The surface covered by this antibody Fv lies on a tRNA-intron lyase from a Thermoproteota archaeon. It consists of a helix bearing both charged and hydrophobic side chains, together with neighbouring loops rich in tyrosine and basic residues.

Target sequence, possibly a single domain of the enzyme: MKYNVTLNEKEKLYLPLELSRNLYEAGYGFVGDNYLYLEPYEALYLLYKNKASIIKDGKPLSFEEAFKILSKNTSKLWERFVVYMHLREKNYIVRKGYGEDYDFLLYDKGSNYKEAYAKYIVTILREGLSISIGKLDEMLDFARRMRKELIIAIIDGNGDVSFYKASKVKII

Starting Fv: VH: QVQLQQSAAELARPGASVKMSCKASGYIITGYDMHWVKQRPGQGLEWIGYIYPSSGGTEYNQNFKDKTTLTADKSSSTAYMQLNSLTSEDSAVYYCARDDEHGTLAYWGQGTLVTVSA VL: DIVLTQSPASLAVSLGQRATISCRASESVKGSGYLLLNWFQQTPGQPPKLLIYGATNLQSGVPARFSGSGSGTDFSLNIHPMEEDDTAMYFCQQNLSMPPTFGGGTKLEIK

Backbone model:
Amino acid sequence: MKYNVTLNEKEKLYLPLELSRNLYEAGYGFVGDNYLYLEPYEALYLLYKNKASIIKDGKPLSFEEAFKILSKNTSKLWERFVVYMHLREKNYIVRKGYGEDYDFLLYDKGSNYKEAYAKYIVTILREGLSISIGKLDEMLDFARRMRKELIIAIIDGNGDVSFYKASKVKII
Amino acid sequence: QVQLQQSAAELARPGASVKMSCKASGYIITGYDMHWVKQRPGQGLEWIGYIYPSSGGTEYNQNFKDKTTLTADKSSSTAYMQLNSLTSEDSAVYYCARDDEHGTLAYWGQGTLVTVSA
Amino acid sequence: DIVLTQSPASLAVSLGQRATISCRASESVKGSGYLLLNWFQQTPGQPPKLLIYGATNLQSGVPARFSGSGSGTDFSLNIHPMEEDDTAMYFCQQNLSMPPTFGGGTKLEIK
Repeated sequence: MKYNVTLNEKEKLYLPLELSRNLYEAGYGFVGDNYLYLEPYEALYLLYKNKASIIKDGKPLSFEEAFKILSKNTSKLWERFVVYMHLREKNYIVRKGYGEDYDFLLYDKGSNYKEAYAKYIVTILREGLSISIGKLDEMLDFARRMRKELIIAIIDGNGDVSFYKASKVKII
Repeated sequence: QVQLQQSAAELARPGASVKMSCKASGYIITGYDMHWVKQRPGQGLEWIGYIYPSSGGTEYNQNFKDKTTLTADKSSSTAYMQLNSLTSEDSAVYYCARDDEHGTLAYWGQGTLVTVSA
Repeated sequence: DIVLTQSPASLAVSLGQRATISCRASESVKGSGYLLLNWFQQTPGQPPKLLIYGATNLQSGVPARFSGSGSGTDFSLNIHPMEEDDTAMYFCQQNLSMPPTFGGGTKLEIK
């Protein structure tokens, strides 16, 4: 069964909750009123996997058409889509992160995202960019406060992703 | 339906101890921190501390470190707070509250009133 | 500790009008692009109820007439239109710096 996701003039992606309960149970989107709202990378992933159509003005969009429209007002959409896809292909539940520096929440395999904290915060960096030690320390402290470990996802020029777990070691 | 049911009001004398409970339902208690908050009339809300029932780990506001002990019983899905060496300053309503992924106190118990009188 | 100062301490607003409550933090409550400032409503005899998290995000089940704004140290809760059920105490709360702290509260009532 193929889901029909509506893309409206405000670039919101949604479908009726009663027709998408399985998506919500699998960790896609958030509920508002009687609708399930999807992040751009969530809808694009479902489109890529041929599990959903994205419908604008009554017409289904190709992946390229949908990406072009969504990327106009969504920063880092390509990077987020690539990393999201890699994690979902490994059967992780991946949910929206805390903002620009915290791209995703990643749940441990076998955990119910509705019954426990996410295990990790995922931060995306493109290959060739750097992060200061001060910034890294700030991110590690924030992750610890949110009961999580920090993963840095590095995207290379070919779209391959490497994942690194970051931690601060106390030498005694 | 996350629900936090707190124990009944307590009337105590100065110097005594009281132990109140917060029974959780609608979720697995080991999944989230359980916080405790004090509310005195006219003084607003004051954070006491939390317990993570999975590990038994706790964090306390320094103002309550020597006053309170937080514990949890995973098998009964119940968190506990004990107040020691009671004084009139401890007369208040005490809430348990569960946090969430956003770092907020999203779910609250109905409160337990503690009255300390000579 | 981060001190949260709310103003006004008391506010009376006519039905259908706009109510605005301010919260000022003694230090920034922004952690790496995330605002750890929340708003609670409390009616007499009831526990606090979460309205707004992360300064601007409406909690599930809260009416859309509630909204939050602000950044850094200055935050506002806005209620428009004012309804009878909105008579309550309102508290801001920060959770960036330990210990978490609350504002002193603002009493809101119908004029």

All structures here are modelled, and every effect on binding is judged from how a prediction rates the interface, with nothing measured. Binder residues are marked HC (heavy chain) or LC (light chain), and unmarked residues belong to the target. Numbering runs sequentially along each chain and follows no antibody scheme. Each mutant is made from the template, the best design so far, and compared with it.

The first mutant changes HC tyrosine 32 to asparagine. In CDR-H1, the tyrosine rests against Glu115, Ala116 and Tyr117 and hydrogen bonds to the Ala116 backbone. Predicted binding is reduced. Asparagine keeps only the Tyr117 contact, and the Fv shifts, with HC Asp99 leaving Tyr117. The smaller side chain probably cannot brace this target loop as the ring does.

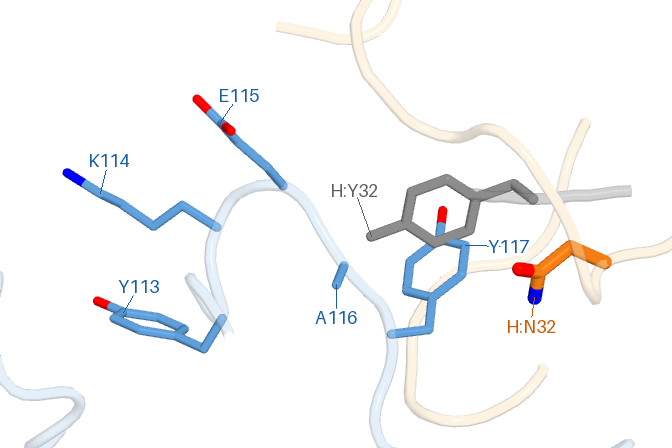
HC tyrosine 32 to asparagine is shown near Glu115, Ala116 and Tyr117, with the old side chain gray, the new one orange and target residues blue. These views use one predicted model apiece and draw its polar contacts as dashes; the text follows the consensus of the predictions, so the two can differ.

In CDR-L3, LC asparagine 95 to leucine replaces a residue that hydrogen bonds to Arg145 through both side chain and backbone. The change is predicted to weaken binding. The mutant cannot be placed reliably on the target, so its contacts are unknown, but the loss of a polar partner for the arginine is a plausible cause.

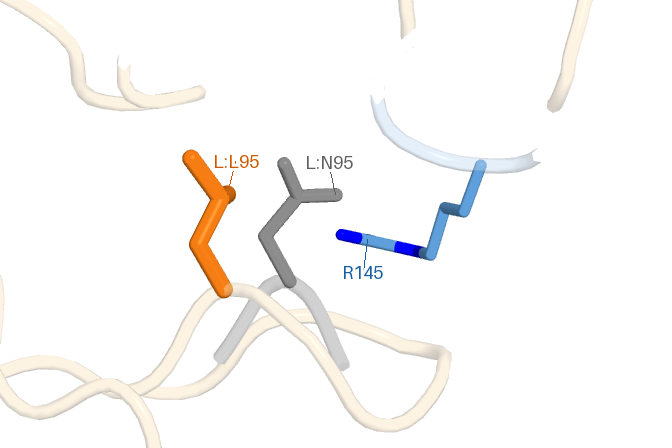
LC asparagine 95 to leucine is shown with Arg145.

The next mutant combines HC aspartate 33 to tyrosine, LC glutamine 59 to glutamate and LC asparagine 95 to isoleucine. HC Asp33 forms a salt bridge with Arg147 and hydrogen bonds to Tyr117, LC Asn95 bonds to Arg145, and LC Gln59 has no stable contact. This mutant is inferior by the score. HC Tyr33 lies against Tyr117 and Arg147, the salt bridge passes to HC Asp99, and neither new LC residue engages the target. Removing polar partners of both arginines may explain the result, although the changes cannot be separated.

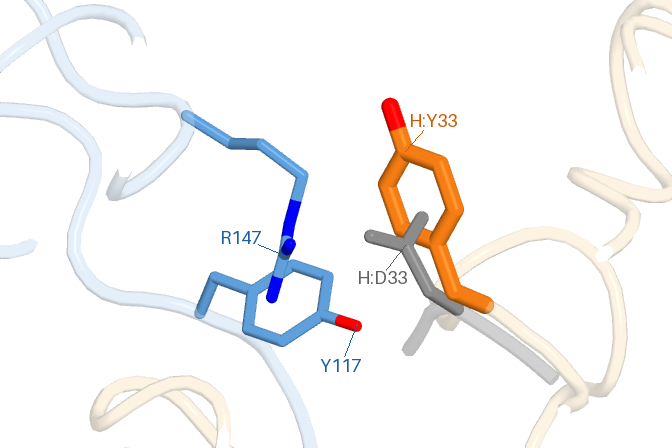
HC aspartate 33 to tyrosine is shown with Tyr117 and Arg147.

LC serine 32 to leucine alters CDR-L1, where the serine hydrogen bonds to Asp101, Tyr102 and Lys135 and, through its backbone, to Glu138. The change is predicted to be severely damaging, and the model finds no dependable arrangement of the complex. Leucine probably fits poorly because it brings bulk and no hydroxyl to a close, polar site.

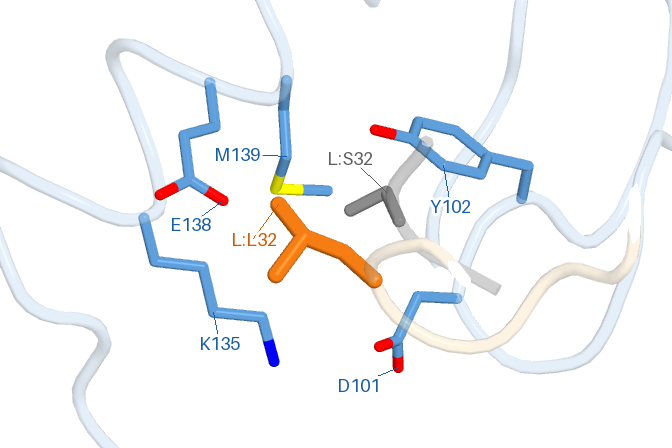
LC serine 32 to leucine is shown among Asp101, Tyr102, Lys135 and Glu138.

HC tyrosine 32 to phenylalanine, HC glutamate 101 to tyrosine and LC leucine 96 to lysine are then made together. HC Tyr32 bonds to the Ala116 backbone, and the LC Leu96 backbone bonds to Arg145. HC Glu101, in CDR-H3, forms a salt bridge with Lys148 and hydrogen bonds to Tyr98, Tyr107 and Ala118. Predicted binding is greatly reduced. The placement of the Fv is too uncertain to give contacts, but losing the glutamate's charge, the tyrosine's hydroxyl or both could be responsible.

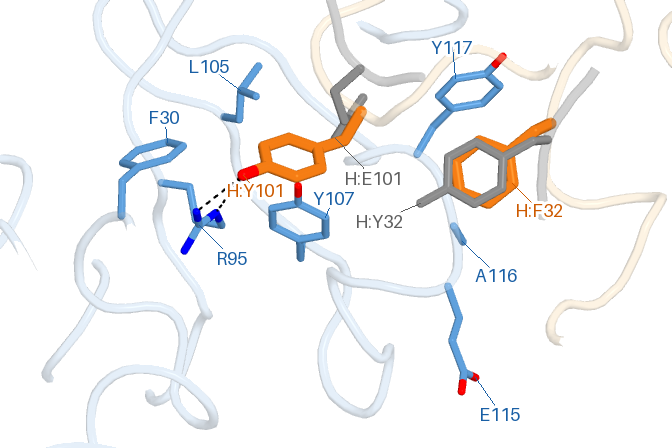
HC glutamate 101 to tyrosine and HC tyrosine 32 to phenylalanine are shown with Tyr107, Ala116, Tyr117 and nearby target residues.

Another mutant pairs LC leucine 96 to lysine with LC methionine 98 to leucine. The former position meets Arg145 through its backbone, while the latter has no consistent contact. Predicted binding is essentially unchanged. LC Lys96 only grazes Arg145, and LC Leu98 now leans against it. This tolerance suggests that the HC changes account for the damage in the preceding mutant.

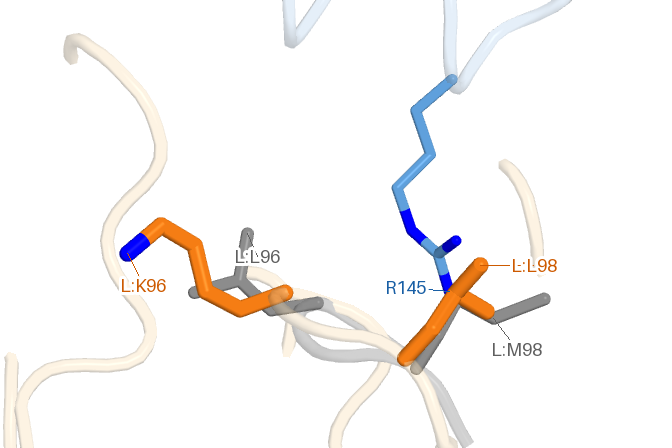
LC leucine 96 to lysine and LC methionine 98 to leucine are shown with Arg145.

HC histidine 102 to tyrosine is combined with LC glycine 31 to phenylalanine. The histidine, in CDR-H3, only brushes Met146, and the glycine, in CDR-L1, has marginal contact with Tyr102, Glu138 and Phe142. The pair is predicted to strengthen binding, and this mutant becomes the template. HC Tyr102 lies against Tyr98 and Leu105 and hydrogen bonds to the Lys96 backbone, while LC Phe31 covers Asp141, Phe142 and Arg145 on the helix. Both rings appear to fill loosely occupied space, though neither is tested alone.

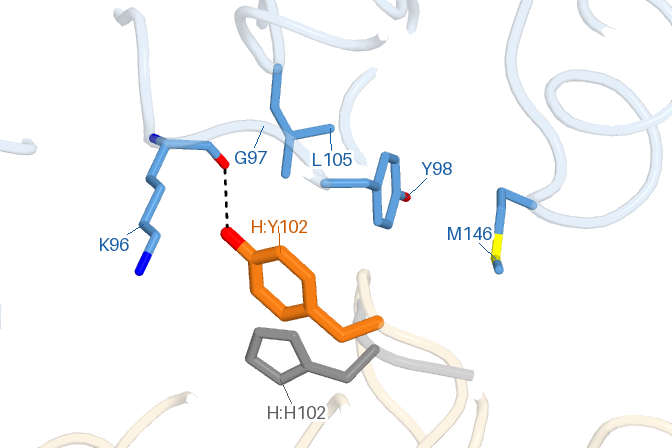
HC histidine 102 to tyrosine is shown with Lys96, Tyr98, Leu105 and Met146.

On this template, HC tyrosine 52 to glycine accompanies LC phenylalanine 31 to glycine and LC leucine 58 to valine. The old side chains contact Arg147, the helix around Phe142, and Phe30, respectively. The mutant is far inferior by the score. HC Gly52 and LC Val58 lose touch with the target, LC Gly31 scarcely reaches Phe142, and HC Glu101 loses its salt bridge with Lys148. Trimming these side chains together probably removes buried surface and loosens the hold of CDR-H3.

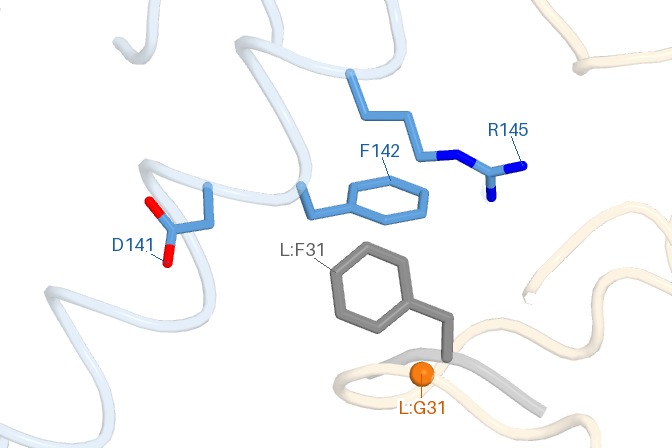
LC phenylalanine 31 to glycine is shown with Asp141, Phe142 and Arg145.

The next changes are HC aspartate 100 to asparagine, LC tyrosine 34 to phenylalanine and LC serine 60 to tyrosine. HC Asp100 skims Tyr117, and LC Tyr34 contacts Tyr98, Phe142 and Met146. LC Ser60, in CDR-L2, sits against Phe30 and hydrogen bonds to Tyr24 and the Val31 backbone. The combination is predicted to weaken binding. HC Asn100 stays marginal, LC Phe34 keeps its aromatic neighbours but loses Met146, and LC Tyr60 makes only faint contact with Val31. The lost serine hydrogen bonds and methionine contact may each contribute.

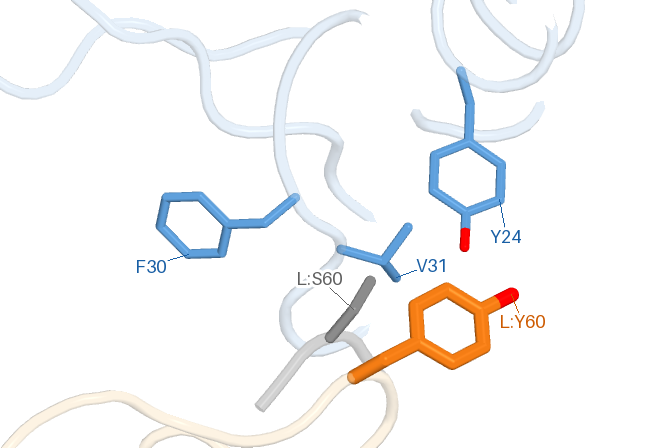
LC serine 60 to tyrosine is shown with Tyr24, Phe30 and Val31.

HC tyrosine 50 to aspartate changes a CDR-H2 residue that lies just within reach of Arg147. Predicted binding is reduced. The aspartate makes no lasting target contact, and across the interface LC Phe31 slips from Asp141 and Arg145 toward Glu138. The acid may be too short to reach Arg147, and the ring may help support the binding loops, but the local contacts do not settle the cause.

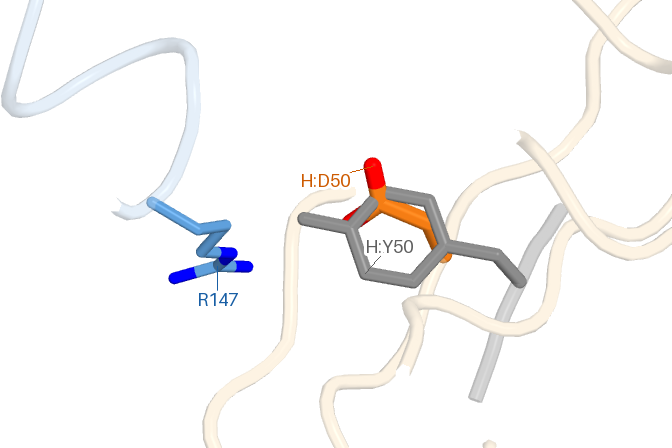
HC tyrosine 50 to aspartate is shown with Arg147.

A further mutant carries HC isoleucine 28 to threonine, LC serine 60 to proline and LC leucine 96 to valine. HC Ile28 grazes Glu115, LC Ser60 bonds to Tyr24 and Val31, and the LC Leu96 backbone bonds to Arg145. The set is predicted to be tolerated without benefit, and it is not carried forward. HC Thr28 gains hydrogen bonds to Glu115, LC Pro60 rests on Val31 without the serine's bonds, and LC Val96 keeps the backbone bond. Gains and losses may cancel.

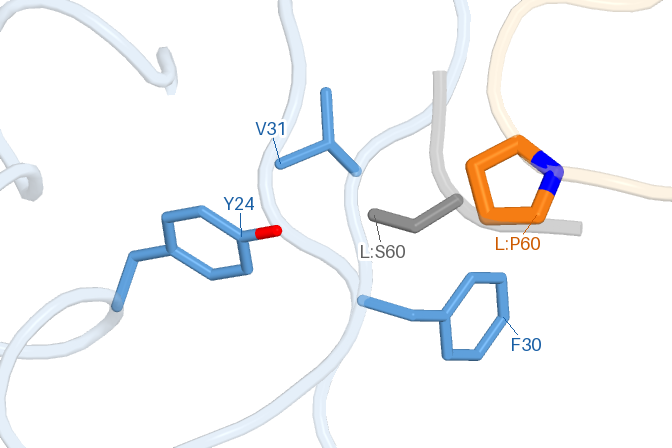
LC serine 60 to proline is shown with Tyr24, Phe30 and Val31.

LC leucine 36 to phenylalanine replaces a CDR-L1 residue in slight contact with Arg145 and Met146. Predicted binding is greatly improved, and the mutant becomes the template. The ring settles against Phe142 and Met146, and CDR-H1 gains hydrogen bonds to Glu115 and Tyr117, although HC Tyr102 loses its contacts with Lys96 and Leu105. As this change is made alone, the gain can be assigned to it. The larger, flat side chain probably reaches a hydrophobic patch on the helix that leucine leaves poorly covered.

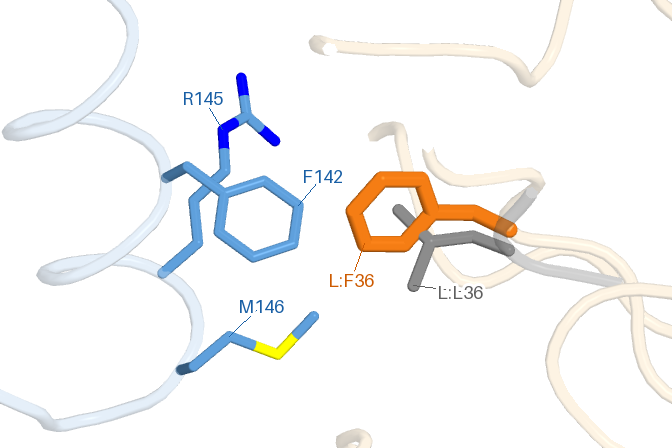
LC leucine 36 to phenylalanine is shown with Phe142, Arg145 and Met146.

HC aspartate 33 to glutamate, HC serine 54 to aspartate and LC asparagine 57 to aspartate are introduced together. HC Asp33 bonds to Tyr117 and pairs with Arg147, HC Ser54 has no stable contact, and LC Asn57 just reaches Lys96. The combination is predicted to be advantageous and becomes the template. HC Glu33 gives up the Tyr117 bonds but keeps the salt bridge and lies along Arg147. LC Asp57 forms a new salt bridge with Lys96, while HC Asp54 remains unengaged. Better pairing with basic target residues is the likely reason, with the share of each change unresolved.

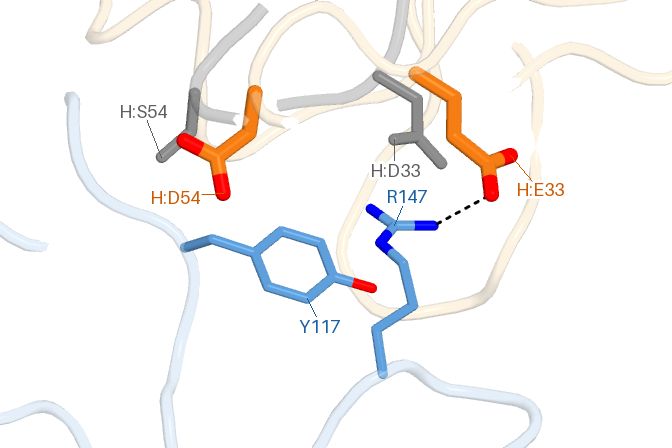
HC aspartate 33 to glutamate and HC serine 54 to aspartate are shown with Tyr117 and Arg147.

LC leucine 96 to lysine is then made alone, at a position whose backbone still bonds to Arg145. Predicted binding is about the same, so the template is kept. The bond persists with lysine, and LC Phe31 gains contact with Arg145. An interaction made through the main chain would explain why this side chain matters little.

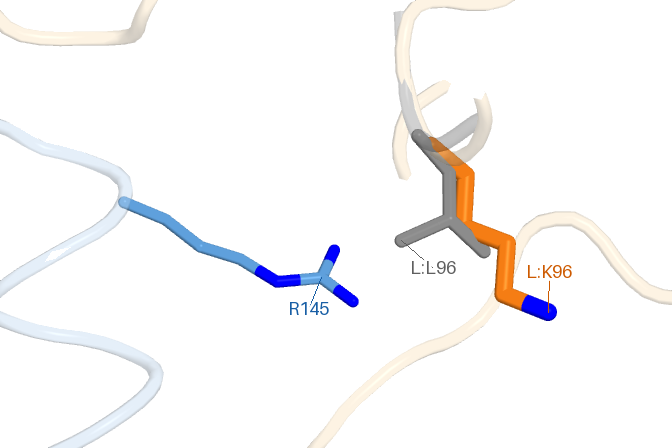
LC leucine 96 to lysine is shown with Arg145.

The best design carries HC Glu33, HC Asp54, HC Tyr102, LC Phe31, LC Phe36 and LC Asp57. It is far superior to the starting Fv by the score, and its interface is predicted with confidence.

Final Fv: VH: QVQLQQSAAELARPGASVKMSCKASGYIITGYEMHWVKQRPGQGLEWIGYIYPDSGGTEYNQNFKDKTTLTADKSSSTAYMQLNSLTSEDSAVYYCARDDEYGTLAYWGQGTLVTVSA VL: DIVLTQSPASLAVSLGQRATISCRASESVKFSGYLFLNWFQQTPGQPPKLLIYGATDLQSGVPARFSGSGSGTDFSLNIHPMEEDDTAMYFCQQNLSMPPTFGGGTKLEIK

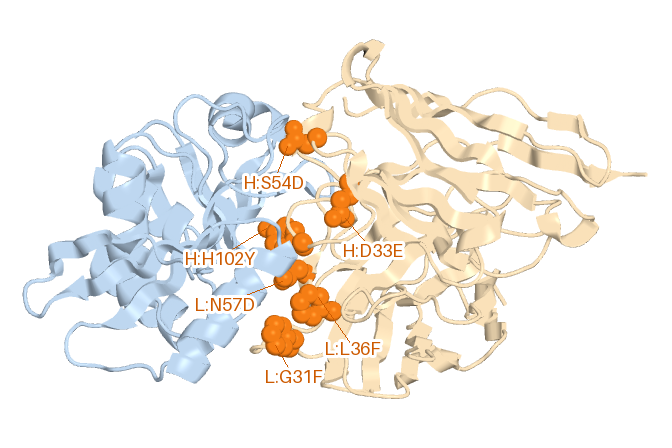
The whole final complex is shown with the target pale blue, the binder pale orange and the side chains that differ from the start as orange spheres.

Against this target, the predictions favor aromatic cover of the helix around Phe142 and Met146. The clearest evidence is for LC Phe36, which is joined there by LC Phe31 and LC Tyr34. Rings also appear to suit HC Tyr102 against Tyr98 and Leu105, HC Tyr32 against Ala116 and Tyr117, and HC Tyr52 against Arg147. Acids are favored where they reach a basic partner, as HC Glu33 and HC Asp99 do with Arg147, HC Glu101 with Lys148 and LC Asp57 with Lys96, although none is tested singly. Small polar residues are preferred at LC 32 and LC 95, and possibly at LC 60, whereas LC 96 accepts varied side chains. The predictions argue against putting a bulky hydrophobic residue in place of LC Ser32 or LC Asn95, trimming away the interface rings, or exchanging HC Tyr50 for an acid that finds no partner.